Reading a nanobody interface with a YhzD-like protein

The starting design is a nanobody (VHH) set against a YhzD-like protein from Bacillales. All structures here are models, and whether a change strengthens, weakens or preserves binding is decided by computation, not measurement.

Target: MYHMTVFDLDGKVLYDEVLHANTDQEAKKVGYAWLSEHNHEDKPHRIFHTTGRLVSFKPHSFQLHQAKSS

Starting nanobody: QVQLVESGGGLVQAGDSLRVSCAGSGFTFSSFNMGWFRQAPGKEREFVASILTDGSTDYADSVRGRFTISRDNAESMMYLQMNSLKPEDTAVYYCAAWVIIKKATGGYSMEEYWGQGTQVTVSS

The two are predicted to dock like this:
């Protein structure tokens, strides 16, 4: 079973859902389609299998999630 | 508290080998998936290799066949053996540890932890 979580640049969750896919390739396709459709290709995200296998991983830009620009 | 500490980085020549290590403390080491990421100047942090709790491994295509990930749960250590090093392998190498948690509401979350990084520089 696969899951995707997508964050904005401040660490707020933008998407957090189970992906309905049967292979890593299918999970990546479905997840990347969502990212493209919502213009979030530049956002931190995780696409992973429930065993811990990473399908796609884009970490946060900030190591400590410091104060947001305002 | 979870701590991951990398060591073993340095300056080597193209074609050389180098082994970097990650020491884990503050958690049950054998219960975490582990991996290596790297970040070159001006680039995003990228996946290098992973080793799951069941021992299965994965590698980025750019390092497959040259790098070997391993873990020693008894010593709470993870290793990356890097052979046939190239200048493009120059980066800060980060140890990562993660677990998948099933949420009560359905779905899953990932808890992830990072080390401070160790610099690997490969000169031509």
């Amino acid at each position: 079973m696969y899951h995707m979580t997508v964050f904005d640049l401040d660490g707020k969750v933008l998407y957090d859902e189970v992906l309905h896919a049967n292979t890593d390739q299918e999970a990546k396709k479905v997840g990347y389609a969502w990212l493209s459709e919502h213009n979030h290709e530049d956002k931190p995200h995780r696409i992973f299998h429930t065993t811990g296998r990473l399908v796609s991983f884009k970490p946060h830009s900030f190591q400590l999630h410091q104060a947001k620009s305002s | 508290q979870v701590q991951l500490v990398e060591s073993g980085g340095g300056l080597v020549q193209a074609g050389d080998s180098l082994r970097v290590s990650c020491a884990g403390s503050g958690f049950t080491f054998s219960s975490f998936n582990m991996g290596w990421f790297r970040q070159a100047p001006g680039k995003e942090r990228e996946f290098v290799a992973s080793i799951l709790t069941d021992g299965s491994t994965d590698y980025a295509d750019s390092v497959r066949g040259r790098f070997t990930i391993s873990r020693d749960n008894a010593e709470s250590m993870m290793y990356l053996q890097m052979n046939s090093l190239k200048p493009e392998d120059t980066a800060v190498y980060y140890c990562a540890a993660w677990v998948i948690i099933k949420k009560a509401t359905g779905g899953y979350s990932m808890e992830e932890y990072w080390g401070q990084g160790t610099q690997v520089t490969v000169s031509s």

Numbering runs sequentially along each chain, not by an antibody scheme. Residues belong to the nanobody unless marked as the target's.

CDR3 lies across the target's strands. Y108 hydrogen-bonds through its backbone to target H3, I100 and M110 rest on target F48, and K103 and E112 form salt bridges with target D16 and R46, respectively. W98 and CDR2's L52 meet the target loop around G52. Framework residues F37, F47 and W114 cover target L54 and F57, while E44 pairs with target K58.

Each variant is compared with the parent, the best design so far. Its changes carry forward only if it becomes the parent.

Problem: Estimate whether Y108K+E112M improves, impairs or maintains binding.

Solution: It likely maintains binding, and the parent stays. In CDR3, K108 keeps the backbone bond to target H3 but loses the ring's packing on target M1, H3 and F48. M112 replaces the salt bridge to target R46 with packing, and M110 gains a backbone bond there. Losses and gains may cancel.

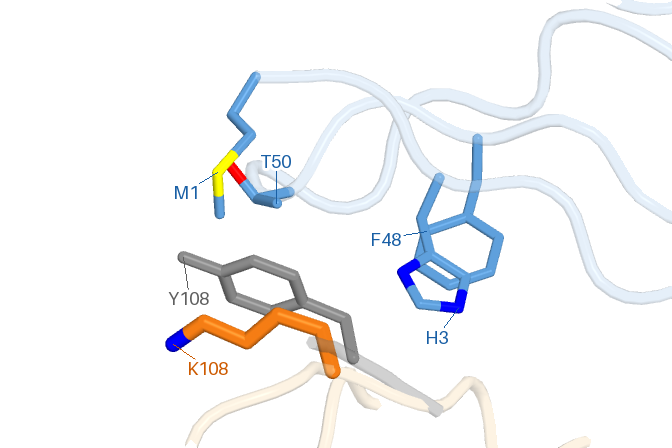
Y108K beside target M1, H3, F48 and T50, with the old side chain gray, the new one orange and target residues blue. Here and below, any dashes link polar atoms that lie close in one sampled model; the discussion ignores those that don't recur across predictions.

Problem: Is the S109A+E112M variant predicted to bind less well than the parent?

Solution: No, it is predicted to bind better and becomes the parent. The pose shifts, M112 again lies against target R46, and M110 gains the same backbone bond. CDR3 position 109 only grazes target F48 as either serine or alanine, so its contacts do not explain the gain.

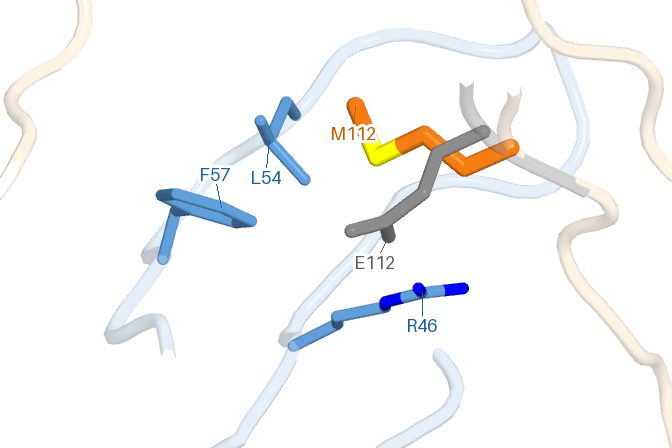
E112M beside target R46, L54 and F57.

Problem: Classify the predicted effect of I100M+M112R on binding as increased, decreased or unchanged.

Solution: Greatly decreased, by prediction. R112 puts a positive charge beside target R46, where repulsion is plausible. M100 keeps isoleucine's contacts with target F48 and G52 but misses T50, and Y108 loses its hold on target H3.

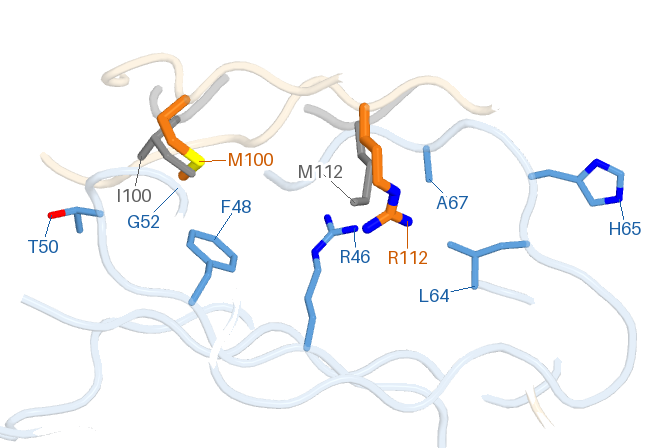
I100M+M112R with target R46, F48, T50 and G52.

Problem: Estimate how N33D+L52V affects binding.

Solution: It likely impairs binding severely. The shorter V52 still reaches target G52 but no longer R53. In CDR1, D33 only skims target T51 and G52, as asparagine did. A charge without a partner could be costly there, though the contacts hardly explain so large a drop.

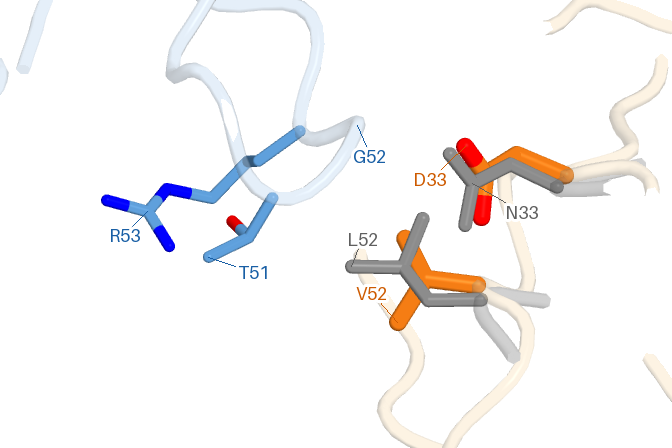
N33D+L52V beside target T51, G52 and R53.

Problem: Is L52I+W98M+I100Y+G107S expected to bind less well than the parent?

Solution: Yes, far less well, and the model cannot place it reliably. Three changes alter residues around target G52, while position 107 had little contact. Methionine cannot donate tryptophan's side-chain hydrogen bond, and tyrosine may crowd position 100, but neither explanation is tested alone.

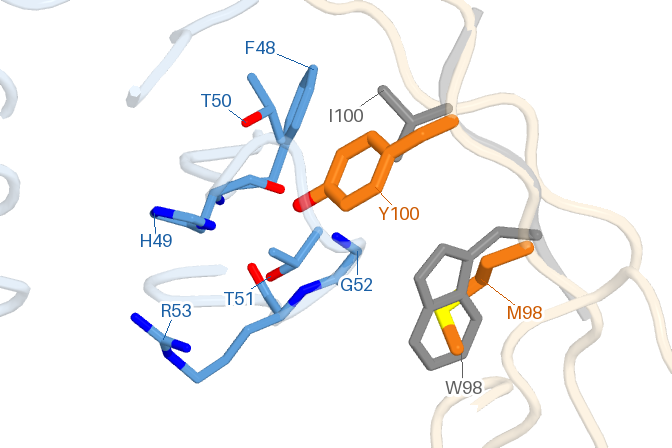
W98M+I100Y laid onto the parent's pose, near target F48, T50 and G52.

Problem: Classify the predicted effect of L52I+K103S+G107R+Y108K.

Solution: Predicted binding is increased, making this the parent. Where glycine offered almost nothing, R107 packs on target D16 and E17 and forms a salt bridge with E17. S103 trades a salt bridge for a hydrogen bond to target D16, and T105 adds another. K108 packs on target H3 and F48, and I52 shifts to target T51. A more positive CDR3 plausibly suits this acidic patch, although the four changes share the credit.

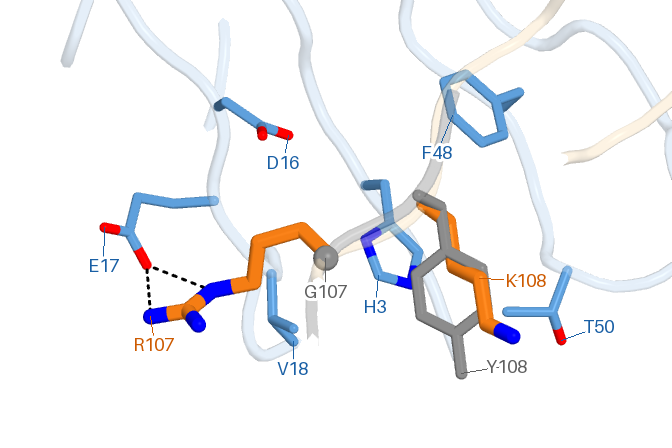
G107R+Y108K, with the old binder laid onto the new pose, near target H3, D16, E17 and F48.

Problem: Estimate whether V99E+M112E improves, impairs or maintains binding.

Solution: It likely improves binding, and it becomes the parent. E112 restores the salt bridge to target R46. M110 loses its backbone bond there, while K108 gains one to target H3. CDR3 position 99 has no lasting target contact before or after, so the charge pair is the visible explanation, though E99 could act indirectly.

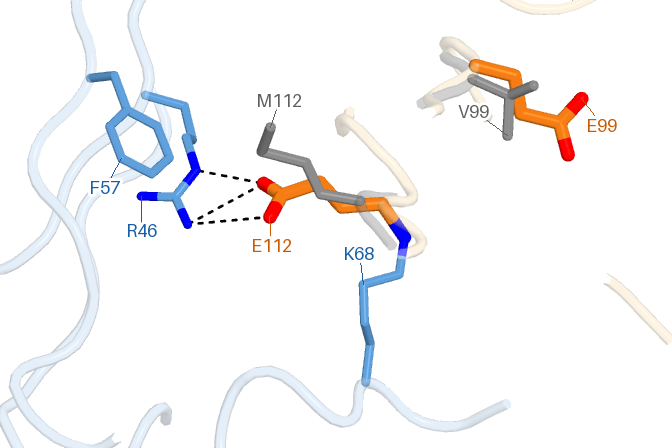
V99E+M112E with target R46, F57 and K68.

Problem: Is K108Y+E112Q predicted to bind less well than the parent?

Solution: Yes, less well in the model. Y108 adds packing on target M1 and T50, but Q112 offers target R46 only a neutral hydrogen bond. S103 and T105 also release target D16. The extra packing apparently cannot repay these polar losses.

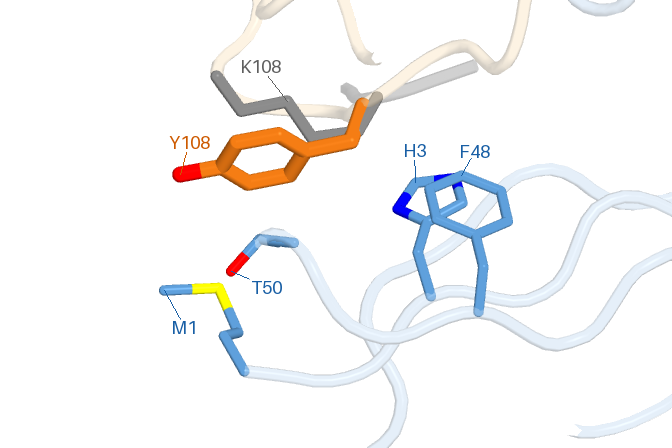
K108Y beside target M1, H3, F48 and T50.

Problem: Classify the expected effect of R107E+Y113L.

Solution: Expected binding is sharply decreased, with no dependable pose. R107 had paired with target E17, and glutamate would bring like charge to that acidic patch. Leucine also removes the CDR3 ring that rested on target K68.

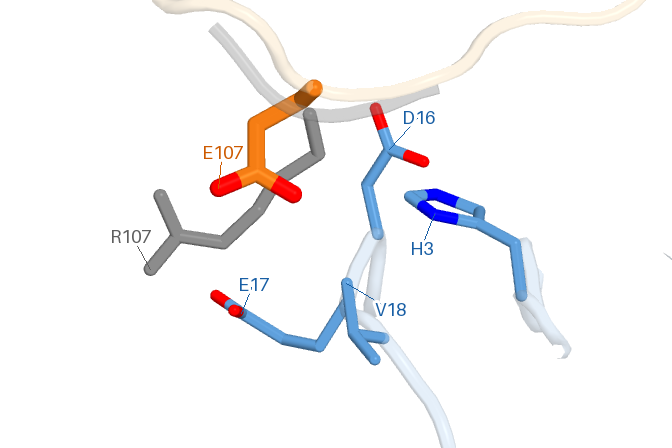
R107E beside target H3, D16 and E17.

Problem: Estimate how I52L+E112M affects binding.

Solution: It likely impairs binding. L52 packs on target G52 and R53, which isoleucine only brushes in this parent, but N33 loses target G52. M112 gives up the salt bridge to target R46. Methionine featured in an earlier gain, so its value may depend on the accompanying changes.

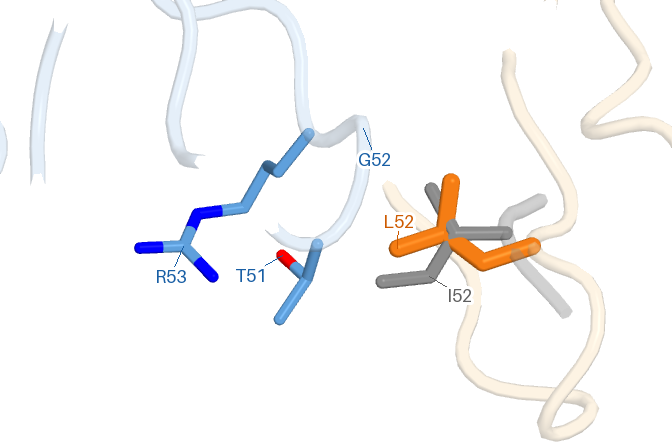
I52L beside target T51, G52 and R53.

Problem: Is N33H+W98N expected to bind less well than the parent?

Solution: Yes, far less well, and its placement is uncertain. In the parent, N33 packs on target G52 and W98 hydrogen-bonds to that glycine's backbone. Histidine may be too bulky, and asparagine too short to replace tryptophan.

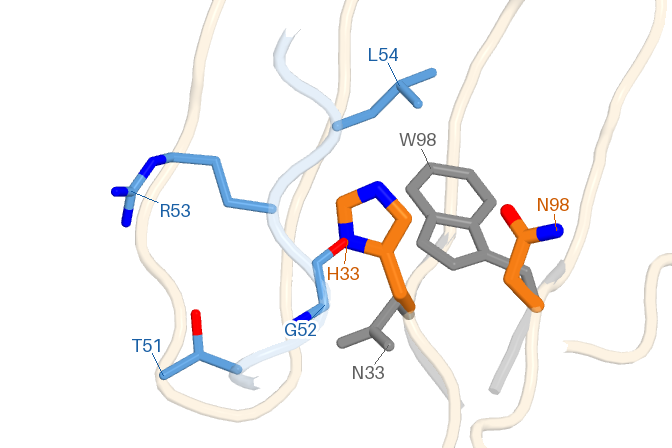
N33H+W98N laid onto the parent's pose, near target T51, G52 and R53.

Problem: Classify the predicted effect of N33F+E112I.

Solution: Predicted binding is greatly decreased, and no convincing complex emerges. Phenylalanine may not fit where N33 meets target G52, and isoleucine cannot form the salt bridge with target R46. Either could contribute.

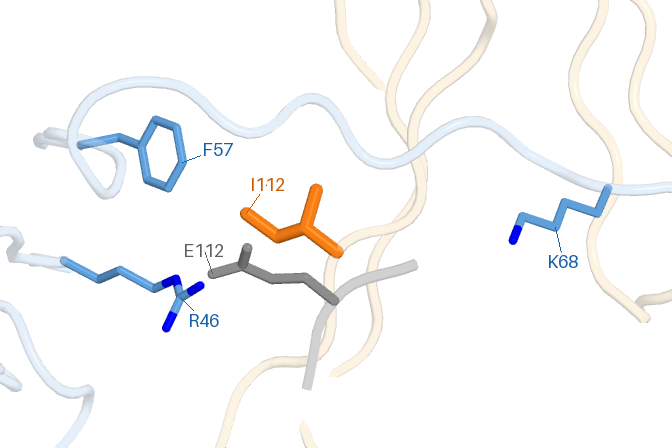
E112I beside target R46, F57 and K68.

Problem: Estimate whether E111Q+E112D improves, impairs or maintains binding.

Solution: It likely impairs binding severely. D112 keeps the salt bridge to target R46 and adds a hydrogen bond to target Q63. CDR3's Q111 loses a faint contact with target K68, and framework E44 and R45 come off target P59. The shorter acid may strain the fit, or the charge at 111 may matter. Keeping the salt bridge is not enough.

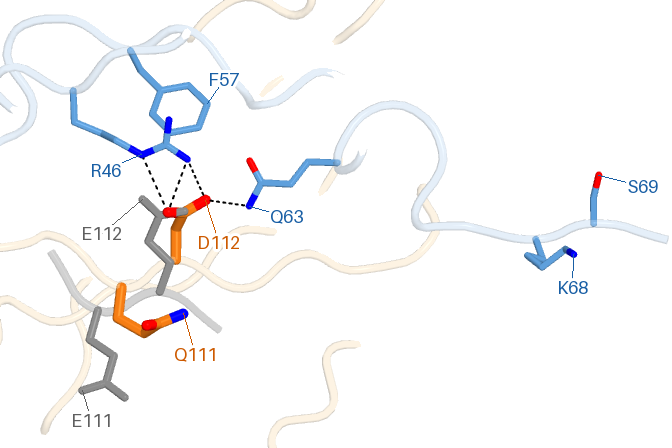
E111Q+E112D with target R46, Q63 and K68.

Problem: Is A109S+Y113I predicted to bind less well than the parent?

Solution: Yes, far less well by prediction. Position 109 still only grazes target F48, while I113 loses tyrosine's packing on target K68. The bonds from S103 and T105 to target D16 also vanish, suggesting a disturbance along CDR3.

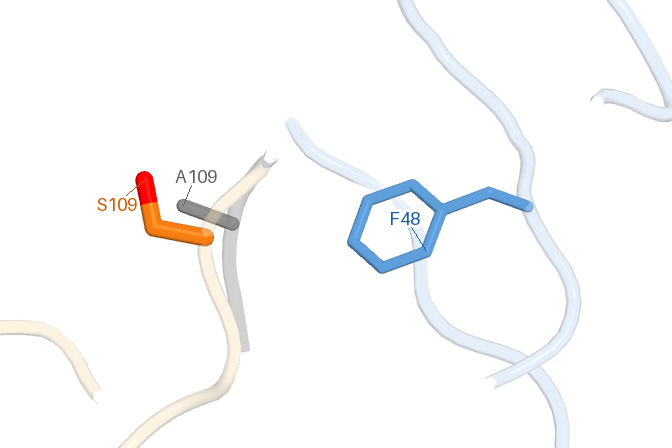
A109S beside target F48.

Problem: Classify the expected effect of S103D+T105N+M110Y+Y113R.

Solution: Expected binding is greatly decreased. The pose moves, D103 and N105 no longer bond to target D16, and R107 loses its salt bridge with target E17. Y110 keeps target R46 and F48 but misses L54, and R113 leaves target K68. Like charges at 103 and 113 may push their former partners away.

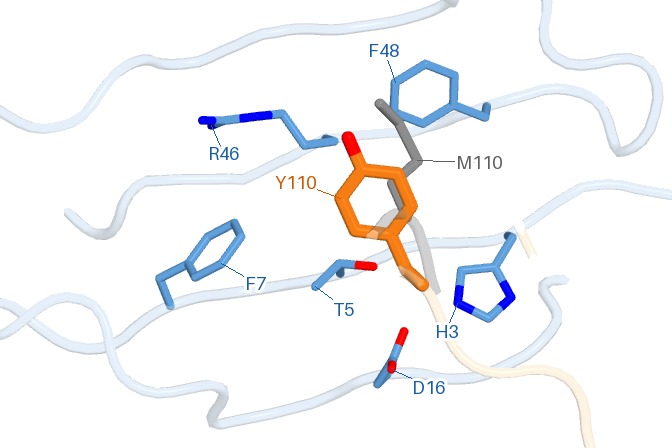
M110Y, with the old binder laid onto the new pose, near target R46 and F48.

Problem: Estimate how I52L+S103K+R107G+K108Y affects binding.

Solution: It likely impairs binding. L52 and Y108 regain packing, and K103 pairs with target D16. However, G107 cannot reach target E17, and T105 releases target D16. This reverses the earlier four-change gain, supporting that set without singling out any member.

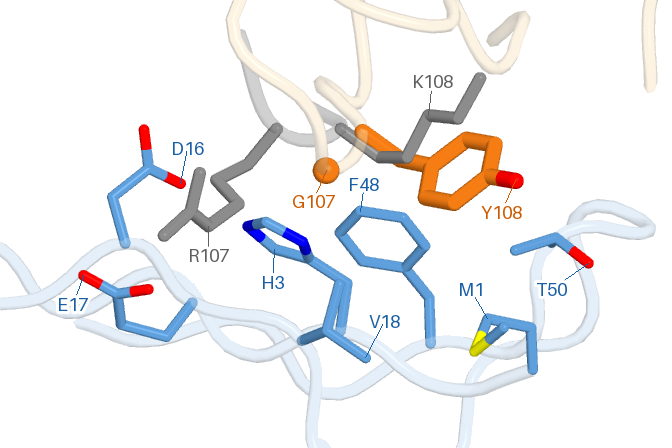
R107G+K108Y with target H3, D16, E17 and F48.

Problem: Is N33F+R107Q expected to bind less well than the parent?

Solution: Yes, far less well, with no trustworthy pose. Glutamine lacks the charge that paired R107 with target E17. Both variants containing F33 lose a reliable pose, which hints at crowding near target G52, though each carries a second change.

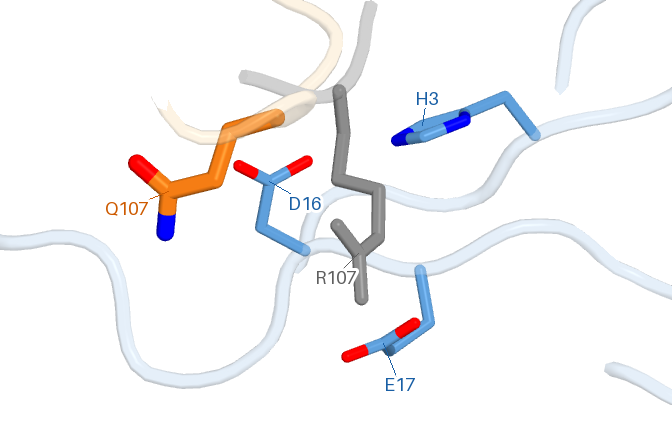
R107Q laid onto the parent's pose, near target H3, D16 and E17.

Problem: Classify the predicted effect of I52K+E112L.

Solution: Predicted binding is sharply decreased, and the model finds no secure placement. Lysine would bring positive charge near target R53, where isoleucine sat lightly, and leucine removes the acid paired with target R46.

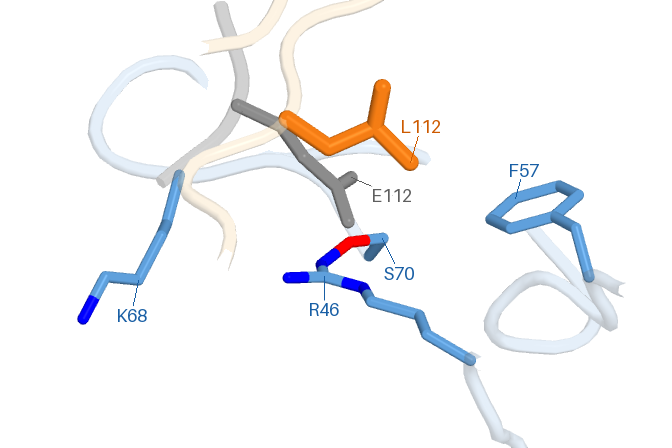
E112L beside target R46, F57 and K68.

The best design overall is the parent produced by V99E+M112E. Relative to the start it carries L52I+V99E+K103S+G107R+Y108K+S109A, with E112 restored. It is predicted to bind far better, through a confidently modelled interface.

Final nanobody: QVQLVESGGGLVQAGDSLRVSCAGSGFTFSSFNMGWFRQAPGKEREFVASIITDGSTDYADSVRGRFTISRDNAESMMYLQMNSLKPEDTAVYYCAAWEIIKSATGRKAMEEYWGQGTQVTVSS

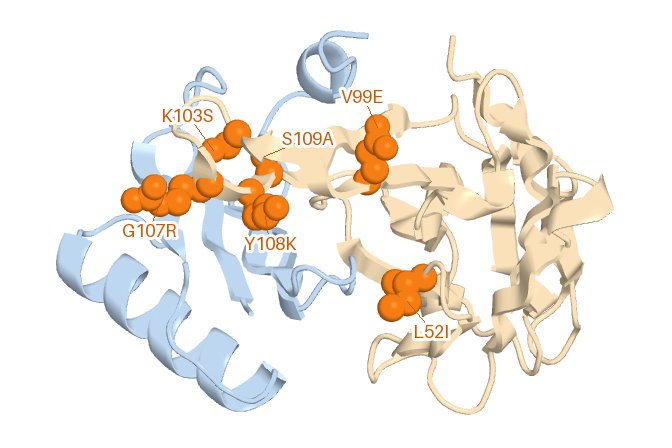
The whole final complex, with the target pale blue, the nanobody pale orange and side chains that differ from the start as orange spheres.

The predictions favor a CDR3 that matches the target's charges: arginine at 107 for target E17, small hydroxyl side chains at 103 and 105 for target D16, and glutamate at 112 for target R46. Lysine at 108 keeps the backbone bond to target H3 without needing a ring. Hydrophobic I100 and M110 cover target F48, F37 and W114 cover target F57, and Y113 rests on target K68. Framework E44 pairs with target K58 and, with R45, packs on target P59. Around target G52, the favored set is N33, I52 and W98.

The predictions disfavor like charges facing target D16, E17 or R46, bulky or acidic residues at 33, and replacing W98 or Y113. Because every variant combines changes, these preferences are inferences from combinations.